The target is 5-hydroxyisourate hydrolase from Actinomycetes.

Target sequence: MPHLTTHVLDAGSGRPAAGVGVTLRTAAGEVLATGETDADGRTGLGPDVLPRGDLELRFDTGAYHRASGTPTFHPYVVVAFSVTGTGHLHVPLLLSPFAYSTYRGS

Starting minibinder sequence: SREAEERFRQDLERIKRELSKDYSSVKLDFDPAKFVAFLVVKVDDKSYAFKIQRLADGTFSATLLYPGGKPVEIDRVLKDADAVIAYVRSQ

This is the structural model for those sequences.
Amino acid sequence: MPHLTTHVLDAGSGRPAAGVGVTLRTAAGEVLATGETDADGRTGLGPDVLPRGDLELRFDTGAYHRASGTPTFHPYVVVAFSVTGTGHLHVPLLLSPFAYSTYRGS
Amino acid sequence: SREAEERFRQDLERIKRELSKDYSSVKLDFDPAKFVAFLVVKVDDKSYAFKIQRLADGTFSATLLYPGGKPVEIDRVLKDADAVIAYVRSQ
């Protein structure tokens, strides 16, 4: 089971957001993993053990919206979060062209 | 508590099941232990997205977001799952 998972739901289309590029980085800029959401808007990322500290999950939402000709305020979305333990992390994204929301799951 | 988490999970599954009778697509992403969910529904060419939270007193907070760049940040405190279903249907 990947230590980090995400799920992108497209509020504009009402469907999962497939084909969204996702990058996991350390706060210092080291890329730990990359991925792309599947047909259900999901992907799992990262090494078996995430480093402790602050990480960033970057969603290439601008490219996603451009592929459908959808204007957007957000060229991409970055969700920063802190890793304090070894448990699984779920970082979903509810995406629309001019807003987004997230929460920490497990 | 684990009882509250299980009740939230059950409420969300019921919300999804009941709304699926009216909407061509009902998608959930949720974590019962965090008492939060994303709900996205679609009918015809329109979709609606909500953030659902269970509050400490057992009621729900729902925030409606609209696609197309004008989010409607209308928070409602809703008594129970039936009220959530009714609120979604009224949109």
């Amino acid at each position: 089971m990947p230590h980090l998972t995400t799920h992108v739901l497209d509020a504009g289309s009402g469907r999962p957001a497939a084909g969204v590029g996702v990058t996991l980085r350390t706060a210092a800029g080291e890329v730990l993993a990359t991925g792309e959401t599947d047909a259900d808007g999901r992907t799992g990322l990262g090494p078996d053990v995430l480093p402790r500290g602050d990480l960033e999950l970057r969603f290439d939402t601008g490219a996603y919206h451009r592929a459908s000709g959808t204007p957007t305020f957000h060229p991409y979305v970055v969700v920063a979060f802190s890793v304090t333990g070894t448990g699984h992390l779920h970082v979903p994204l509810l995406l629309s062209p001019f807003a987004y929301s997230t929460y920490r799951g497990s | 508590s684990r009882e509250a988490e299980e009740r939230f999970r059950q409420d969300l599954e019921r919300i999804k099941r009941e709304l699926s009778k009216d909407y061509s697509s009902v998608k959930l992403d949720f974590d019962p232990a965090k008492f939060v969910a994303f709900l996205v529904v679609k009918v015809d060419d329109k979709s609606y997205a909500f953030k659902i939270q269970r509050l400490a007193d057992g009621t729900f907070s729902a925030t409606l977001l609209y696609p197309g760049g004008k989010p409607v940040e209308i928070d409602r405190v809703l008594k129970d799952a039936d009220a959530v279903i009714a609120y979604v249907r009224s949109q």

However plausible they look, the structures and binding effects described here are all computed, and none has been measured.

Candidate 1. Our calculations indicate that mutating binder phenylalanine 38 to valine disfavors complex formation. The ring, on strand 2, rests against target Pro92, Leu94, Ser101, Thr102 and Tyr103. The variant has no reliably predicted binding position, and valine is probably too small to cover this patch. The starting design remains the running best.

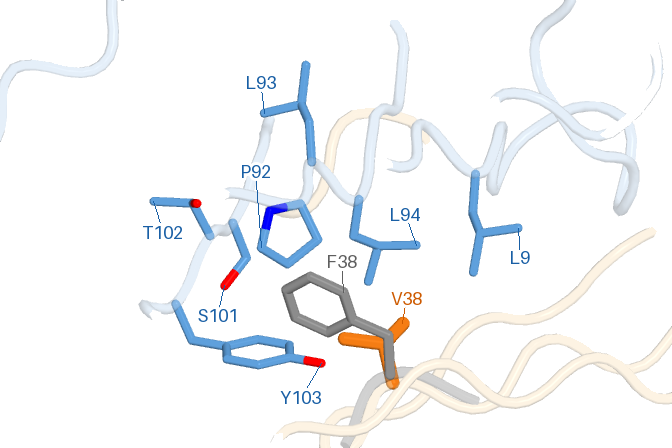
Phenylalanine 38 (gray) to valine (orange), overlaid on the earlier pose, with target residues including Pro92, Leu94 and Tyr103 in blue. The close-ups each come from a single predicted structure, whose polar contacts are dashed; the text follows the consensus of the predictions, so the two can differ.

Candidate 2. According to the prediction, the variant with phenylalanine 30 to leucine and valine 40 to alanine binds worse than the running best. Binder Phe30, on strand 1, hydrogen-bonds through its backbone to target Tyr103, while Val40, on strand 2, touches target Leu9 and Gly14. Alanine may leave a gap, but the new pose is uncertain and neither mutation is isolated.

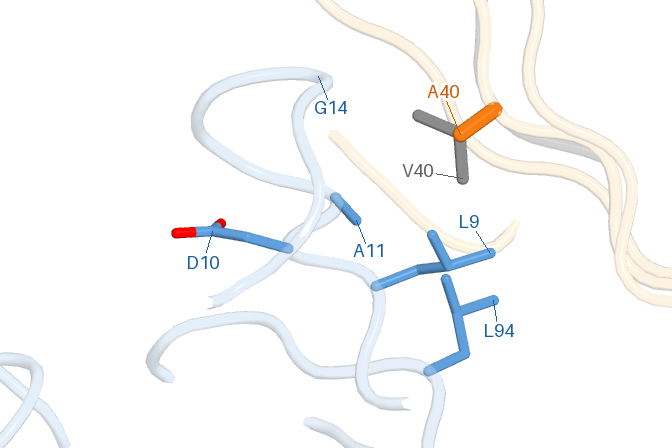
Valine 40 to alanine, overlaid on the earlier pose near target Leu9 and Gly14.

Candidate 3. We assess aspartate 31 to leucine with lysine 42 to glutamine; predicted verdict, detrimental. Binder Asp31, on strand 1, meets target Gly105 and hydrogen-bonds to Ser106. Binder Lys42, on strand 2, bonds to the backbone of target Ser13. Leucine cannot make side-chain hydrogen bonds, which may matter, though no dependable complex emerges to check this.

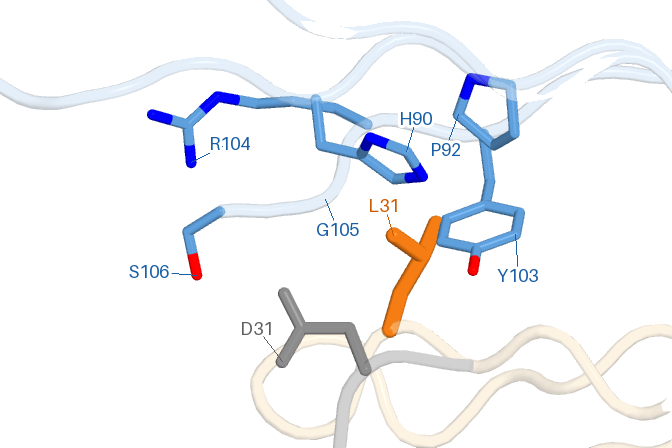
Aspartate 31 to leucine, overlaid on the earlier pose near target Gly105 and Ser106.

Candidate 4. Applied to this binder, alanine 49 to glutamate is predicted to be detrimental to binding. The alanine, on strand 3, sits against target Leu94. The variant cannot be placed with confidence, plausibly because a larger, charged group fits poorly beside leucine.

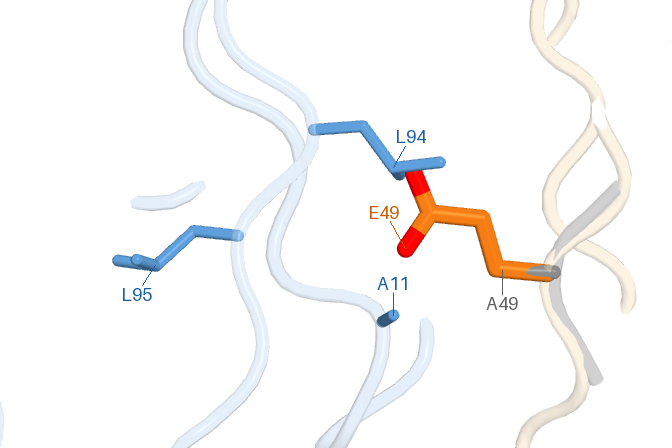
Alanine 49 to glutamate, overlaid on the earlier pose near target Ala11 and Leu94.

Candidate 5. Our calculations indicate that phenylalanine 38 to histidine with phenylalanine 50 to glutamate disfavors complex formation. The new pose is unresolved. Histidine offers a more polar ring to target Pro92, Leu94 and Tyr103. Binder Phe50, on strand 3, has no consistent target contact, so any effect there may act through the fold.

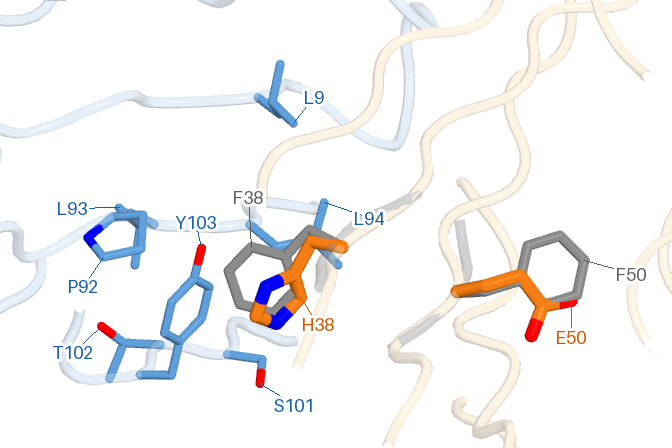
Phenylalanine 38 to histidine and phenylalanine 50 to glutamate, overlaid on the earlier pose with target Pro92, Leu94 and Tyr103.

Candidate 6. According to the prediction, the variant with phenylalanine 30 to tyrosine and tyrosine 66 to glutamate binds worse than the running best. Binder Phe30 uses its backbone to bond to target Tyr103, and Tyr66, on strand 4, only grazes target Ser96. With no trustworthy new pose, these contacts do not explain the loss.

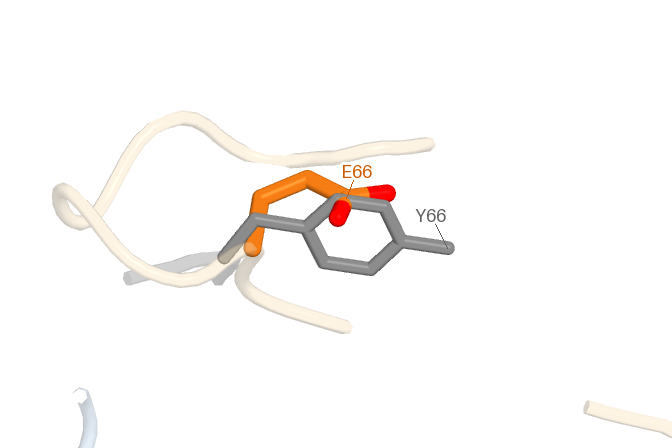
Tyrosine 66 to glutamate, with no target residue close enough to draw.

Candidate 7. We assess valine 36 to methionine, lysine 42 to arginine and leucine 65 to lysine together; predicted verdict, beneficial. On strand 2, Met36 keeps valine's contact with target Tyr103. Binder Arg42 lies against target Gly14 and Arg15 instead of bonding to Ser13, and still faces Arg15's like charge. On strand 4, where leucine only brushes target Leu94, Lys65 settles against it and hydrogen-bonds to target Ser101. Binder Phe30 loses its backbone bond.

Lysine's hydrocarbon stem and polar tip seem suited to this mixed surface, but the credit cannot be divided. All three mutations enter the running best.

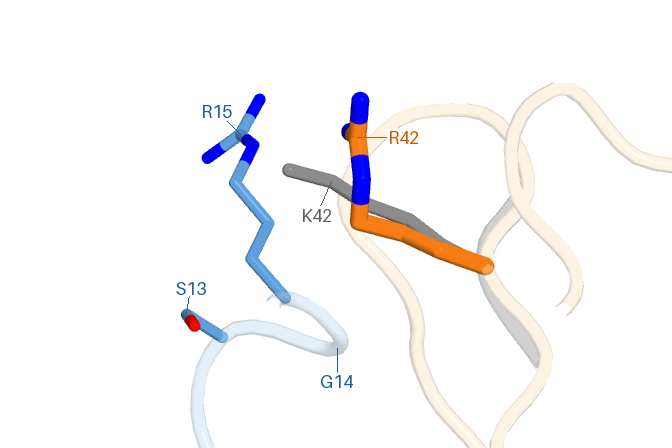
Lysine 42 to arginine beside target Ser13, Gly14 and Arg15.

Candidate 8. Applied to this binder, lysine 27 to valine is predicted to be highly beneficial for binding. On strand 1, lysine touches only target Pro16, whereas valine nestles against Leu9, Arg15 and Pro16. Binder Ser25 gains a hydrogen bond to the backbone of target Gly14, and binder Asp29 and Ser47 reach target Leu9 and Ser13, respectively. A compact nonpolar group probably fits better while removing a positive charge near target Arg15. The mutation is carried forward.

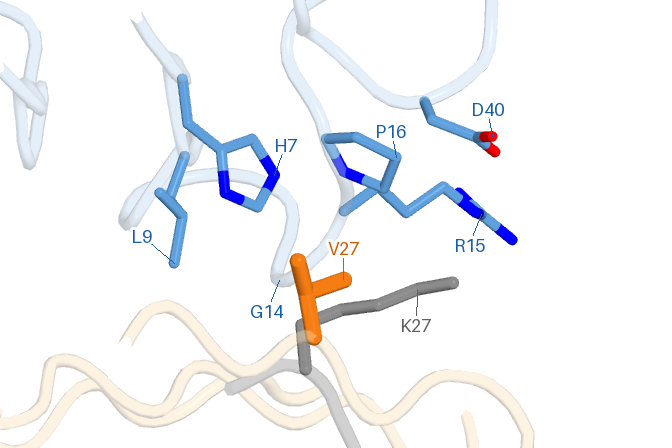
Lysine 27 to valine beside target Leu9, Arg15 and Pro16.

Candidate 9. Our calculations indicate that combining aspartate 31 to glutamate, phenylalanine 38 to isoleucine and arginine 42 to histidine strongly disfavors complex formation. The replaced residues engage target Gly105 and Ser106, the Leu94 and Tyr103 patch, and Ser13 through Arg15, respectively. No credible pose results. Losing the phenyl ring is one possible cause among the three.

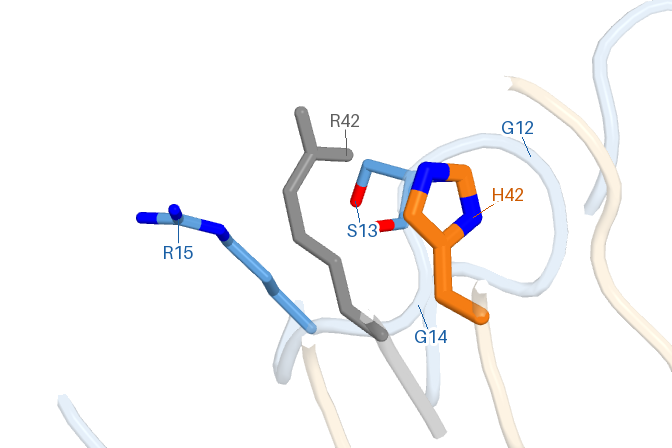
Binder arginine 42 to histidine beside target Ser13, Gly14 and Arg15.

Candidate 10. According to the prediction, the variant with lysine 34 to glutamate and proline 67 to alanine binds better than the running best. Both sit in loops. Lys34 puts a like charge near target Arg104, whereas Glu34 forms a salt bridge with it and touches target Gly105. Position 67 has no persistent target contact before or after. Binder Tyr66 and Pro71 pick up target Gly12 and Ala99, while binder Arg42, Ser47 and Ala49 lose packing with target Arg15, Ser13 and Ala11, respectively.

Charge reversal is the likelier explanation, although it is not tested alone. Both mutations join the running best.

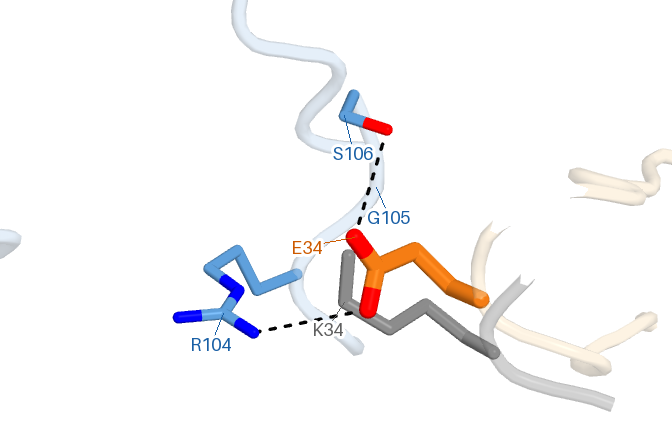
Lysine 34 to glutamate beside target Arg104, Gly105 and Ser106.

Candidate 11. We assess aspartate 29 to leucine; predicted verdict, strongly detrimental. This strand 1 aspartate hydrogen-bonds to target His7, His90 and Tyr103. Leucine still touches target His7, Leu9 and Pro92 but makes none of those bonds. Binder Ser25 also loses its bond to target Gly14, and Val27 parts from target Arg15 and Pro16, suggesting that the polar network holds the strand in place. Asp29 stays.

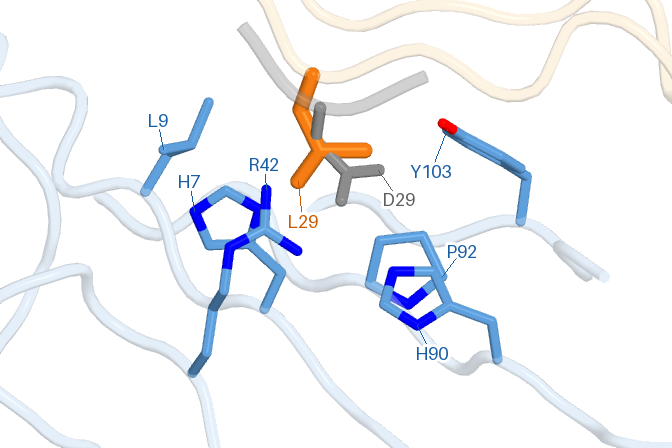
Aspartate 29 to leucine among target His7, His90 and Tyr103.

Candidate 12. Applied to this binder, serine 25 to tyrosine is predicted to be very detrimental to binding. On strand 1, the hydrogen bond to target Gly14 gives way to ring contacts with Arg15 and Pro16. Binder Val27 loses target Arg15, and Asp29 loses target Leu9. The bulky ring may displace its neighbors, and it is not kept.

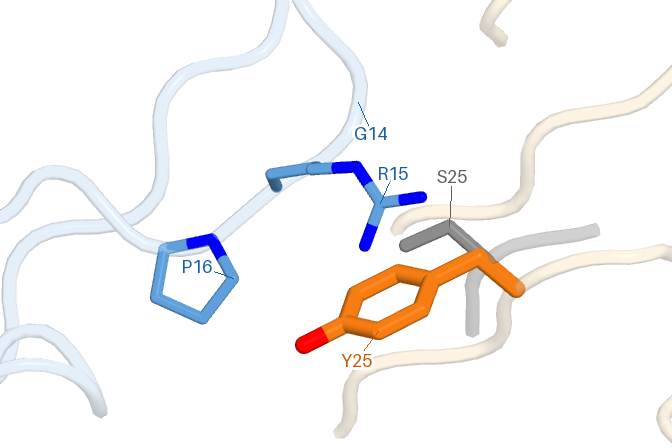
Serine 25 to tyrosine beside target Gly14, Arg15 and Pro16.

Candidate 13. Our calculations indicate that alanine 37 to lysine with phenylalanine 38 to isoleucine strongly disfavors complex formation. Binder Ala37, on strand 2, just skims target Tyr103, while Phe38 covers the broad patch around it. The variant's placement is uncertain. Isoleucine, like valine, may be a poor substitute for a flat ring, though the lysine could also contribute.

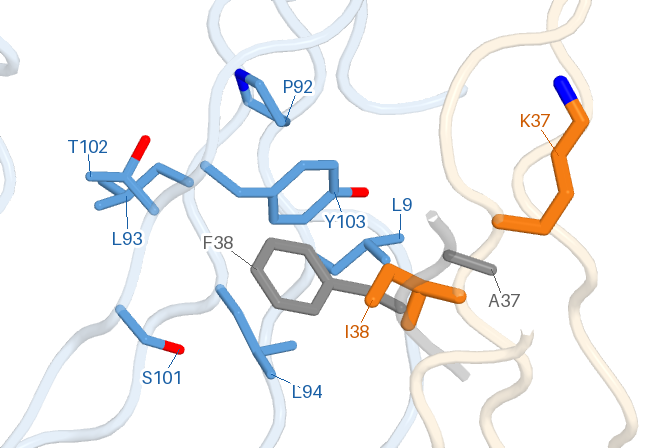
Phenylalanine 38 to isoleucine and alanine 37 to lysine, with target Pro92, Leu94 and Tyr103.

Candidate 14. According to the prediction, the variant with leucine 28 to isoleucine, aspartate 29 to histidine and arginine 42 to phenylalanine binds far worse than the running best. Binder Leu28, on strand 1, hardly reaches target His7 and the target's own Arg42. The other mutations endanger the Asp29 network and the bond from binder Arg42 to target Ser13, present again in the running best. Lost hydrogen bonds are a reasonable guess, but there is no reliable pose to inspect.

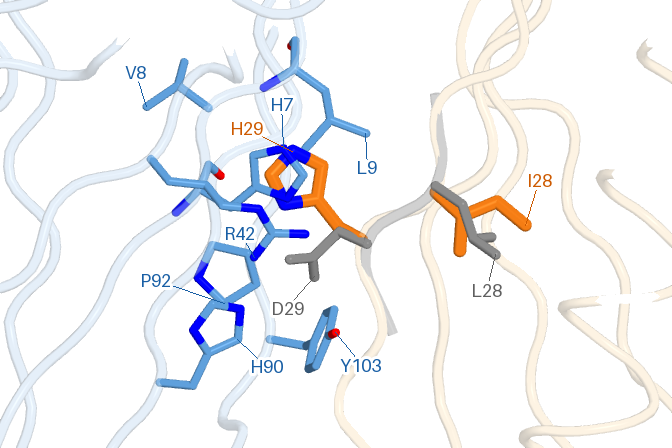
Aspartate 29 to histidine and leucine 28 to isoleucine, overlaid on the earlier pose near target His7, His90 and Tyr103.

Candidate 15. We assess aspartate 31 to lysine, lysine 65 to arginine and tyrosine 66 to tryptophan; predicted verdict, strongly detrimental. Binder residue 31 leaves target Gly105 and Ser106 for His88 and His90. Arg65 preserves lysine's contacts. Trp66 keeps target Ala11, Gly12 and Ser96, adding Pro97 and a bond to the Ala11 backbone. Despite further gains at binder Phe38 and Ala49, Val27 and Asp29 lose packing, so a disturbed strand 1 may outweigh the additions.

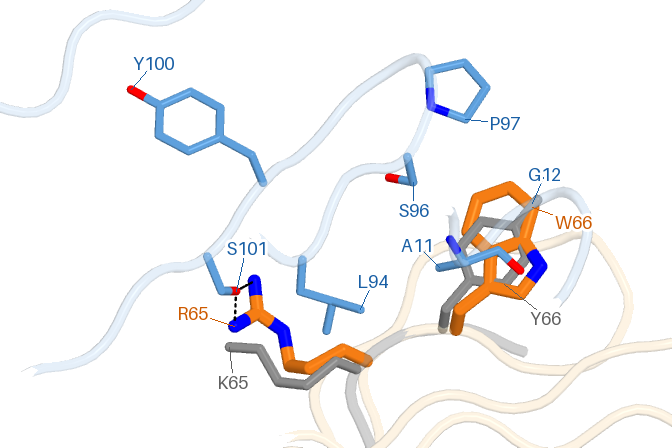
Tyrosine 66 to tryptophan and lysine 65 to arginine near target Ala11, Leu94, Pro97 and Ser101.

Candidate 16. Applied to this binder, lysine 65 to tyrosine with tyrosine 66 to tryptophan is predicted to be very detrimental to binding. Tyr65 still touches target Leu94 but lacks the bond to Ser101, and binder Pro71 loses target Ala99. The gains at binder Trp66, Phe38 and Ala49 recur. The missing bond may matter, but tryptophan is shared with the previous candidate and may carry a cost that its contacts do not reveal.

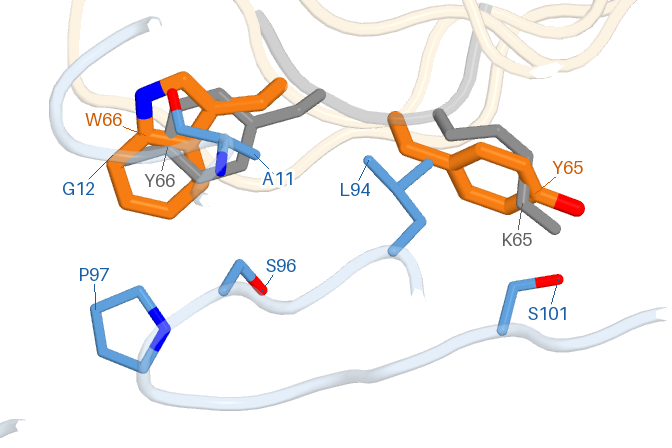
Tyrosine 66 to tryptophan and lysine 65 to tyrosine near target Ala11, Leu94 and Ser101.

Candidate 17. Our calculations indicate that serine 47 to alanine with tyrosine 66 to phenylalanine strongly disfavors complex formation. Binder Ser47, on strand 3, hydrogen-bonds to the backbone of target Ala11 and Gly12, a loop that alanine merely brushes. Phe66 keeps target Ala11 and Ser96 and trades Gly12 for Leu94 and Ala99. Each mutation removes a hydroxyl, and serine's lost bonds are the more evident suspect.

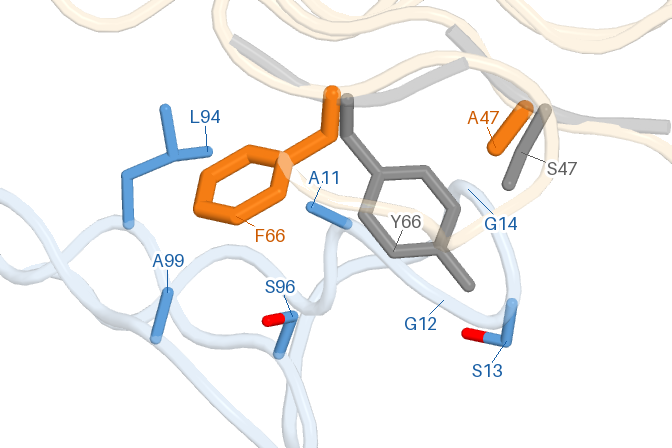
Tyrosine 66 to phenylalanine and serine 47 to alanine near target Ala11, Gly12 and Ser96.

The best design overall is candidate 10, which has a confidently modelled interface and is predicted to bind far better than the start. Its new residues are Val27, Glu34, Met36, Arg42, Lys65 and Ala67.

Final sequence: SREAEERFRQDLERIKRELSKDYSSVVLDFDPAEFMAFLVVRVDDKSYAFKIQRLADGTFSATLKYAGGKPVEIDRVLKDADAVIAYVRSQ

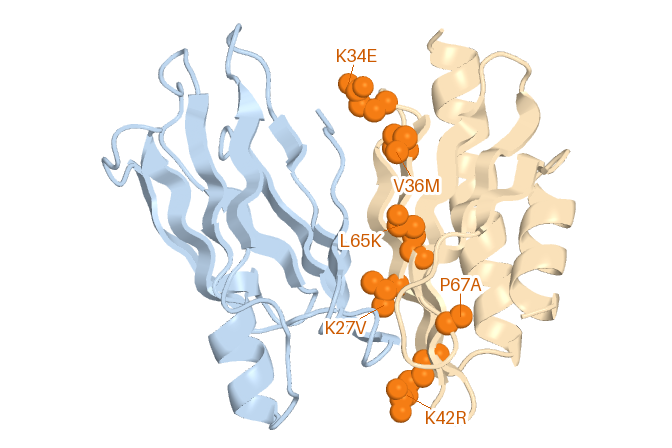
The final complex, with the target pale blue, the binder pale orange and side chains that differ from the start as orange spheres.

The predictions favor a binder sheet with a nonpolar center and polar anchors around it. Single mutations give the clearest support: an aromatic Phe38 over target Pro92, Leu94 and Tyr103, a compact Val27 by target Leu9 and Pro16, a small Ala49 by target Leu94, a hydrogen-bonding Asp29 among target His7, His90 and Tyr103, and a small polar Ser25 at target Gly14.

Combined mutations suggest, less firmly, an acid at 34 facing target Arg104, Asp31 at target Ser106, Lys65 spanning target Leu94 and Ser101, and Val40, Ser47 and Tyr66 along the target's Ala11 to Gly14 stretch. The predictions argue against shrinking binder residue 38, putting bulk at 25 or an acid at 49, placing lysine near target Arg15 or Arg104, and trading hydrogen bonds for nonpolar contact.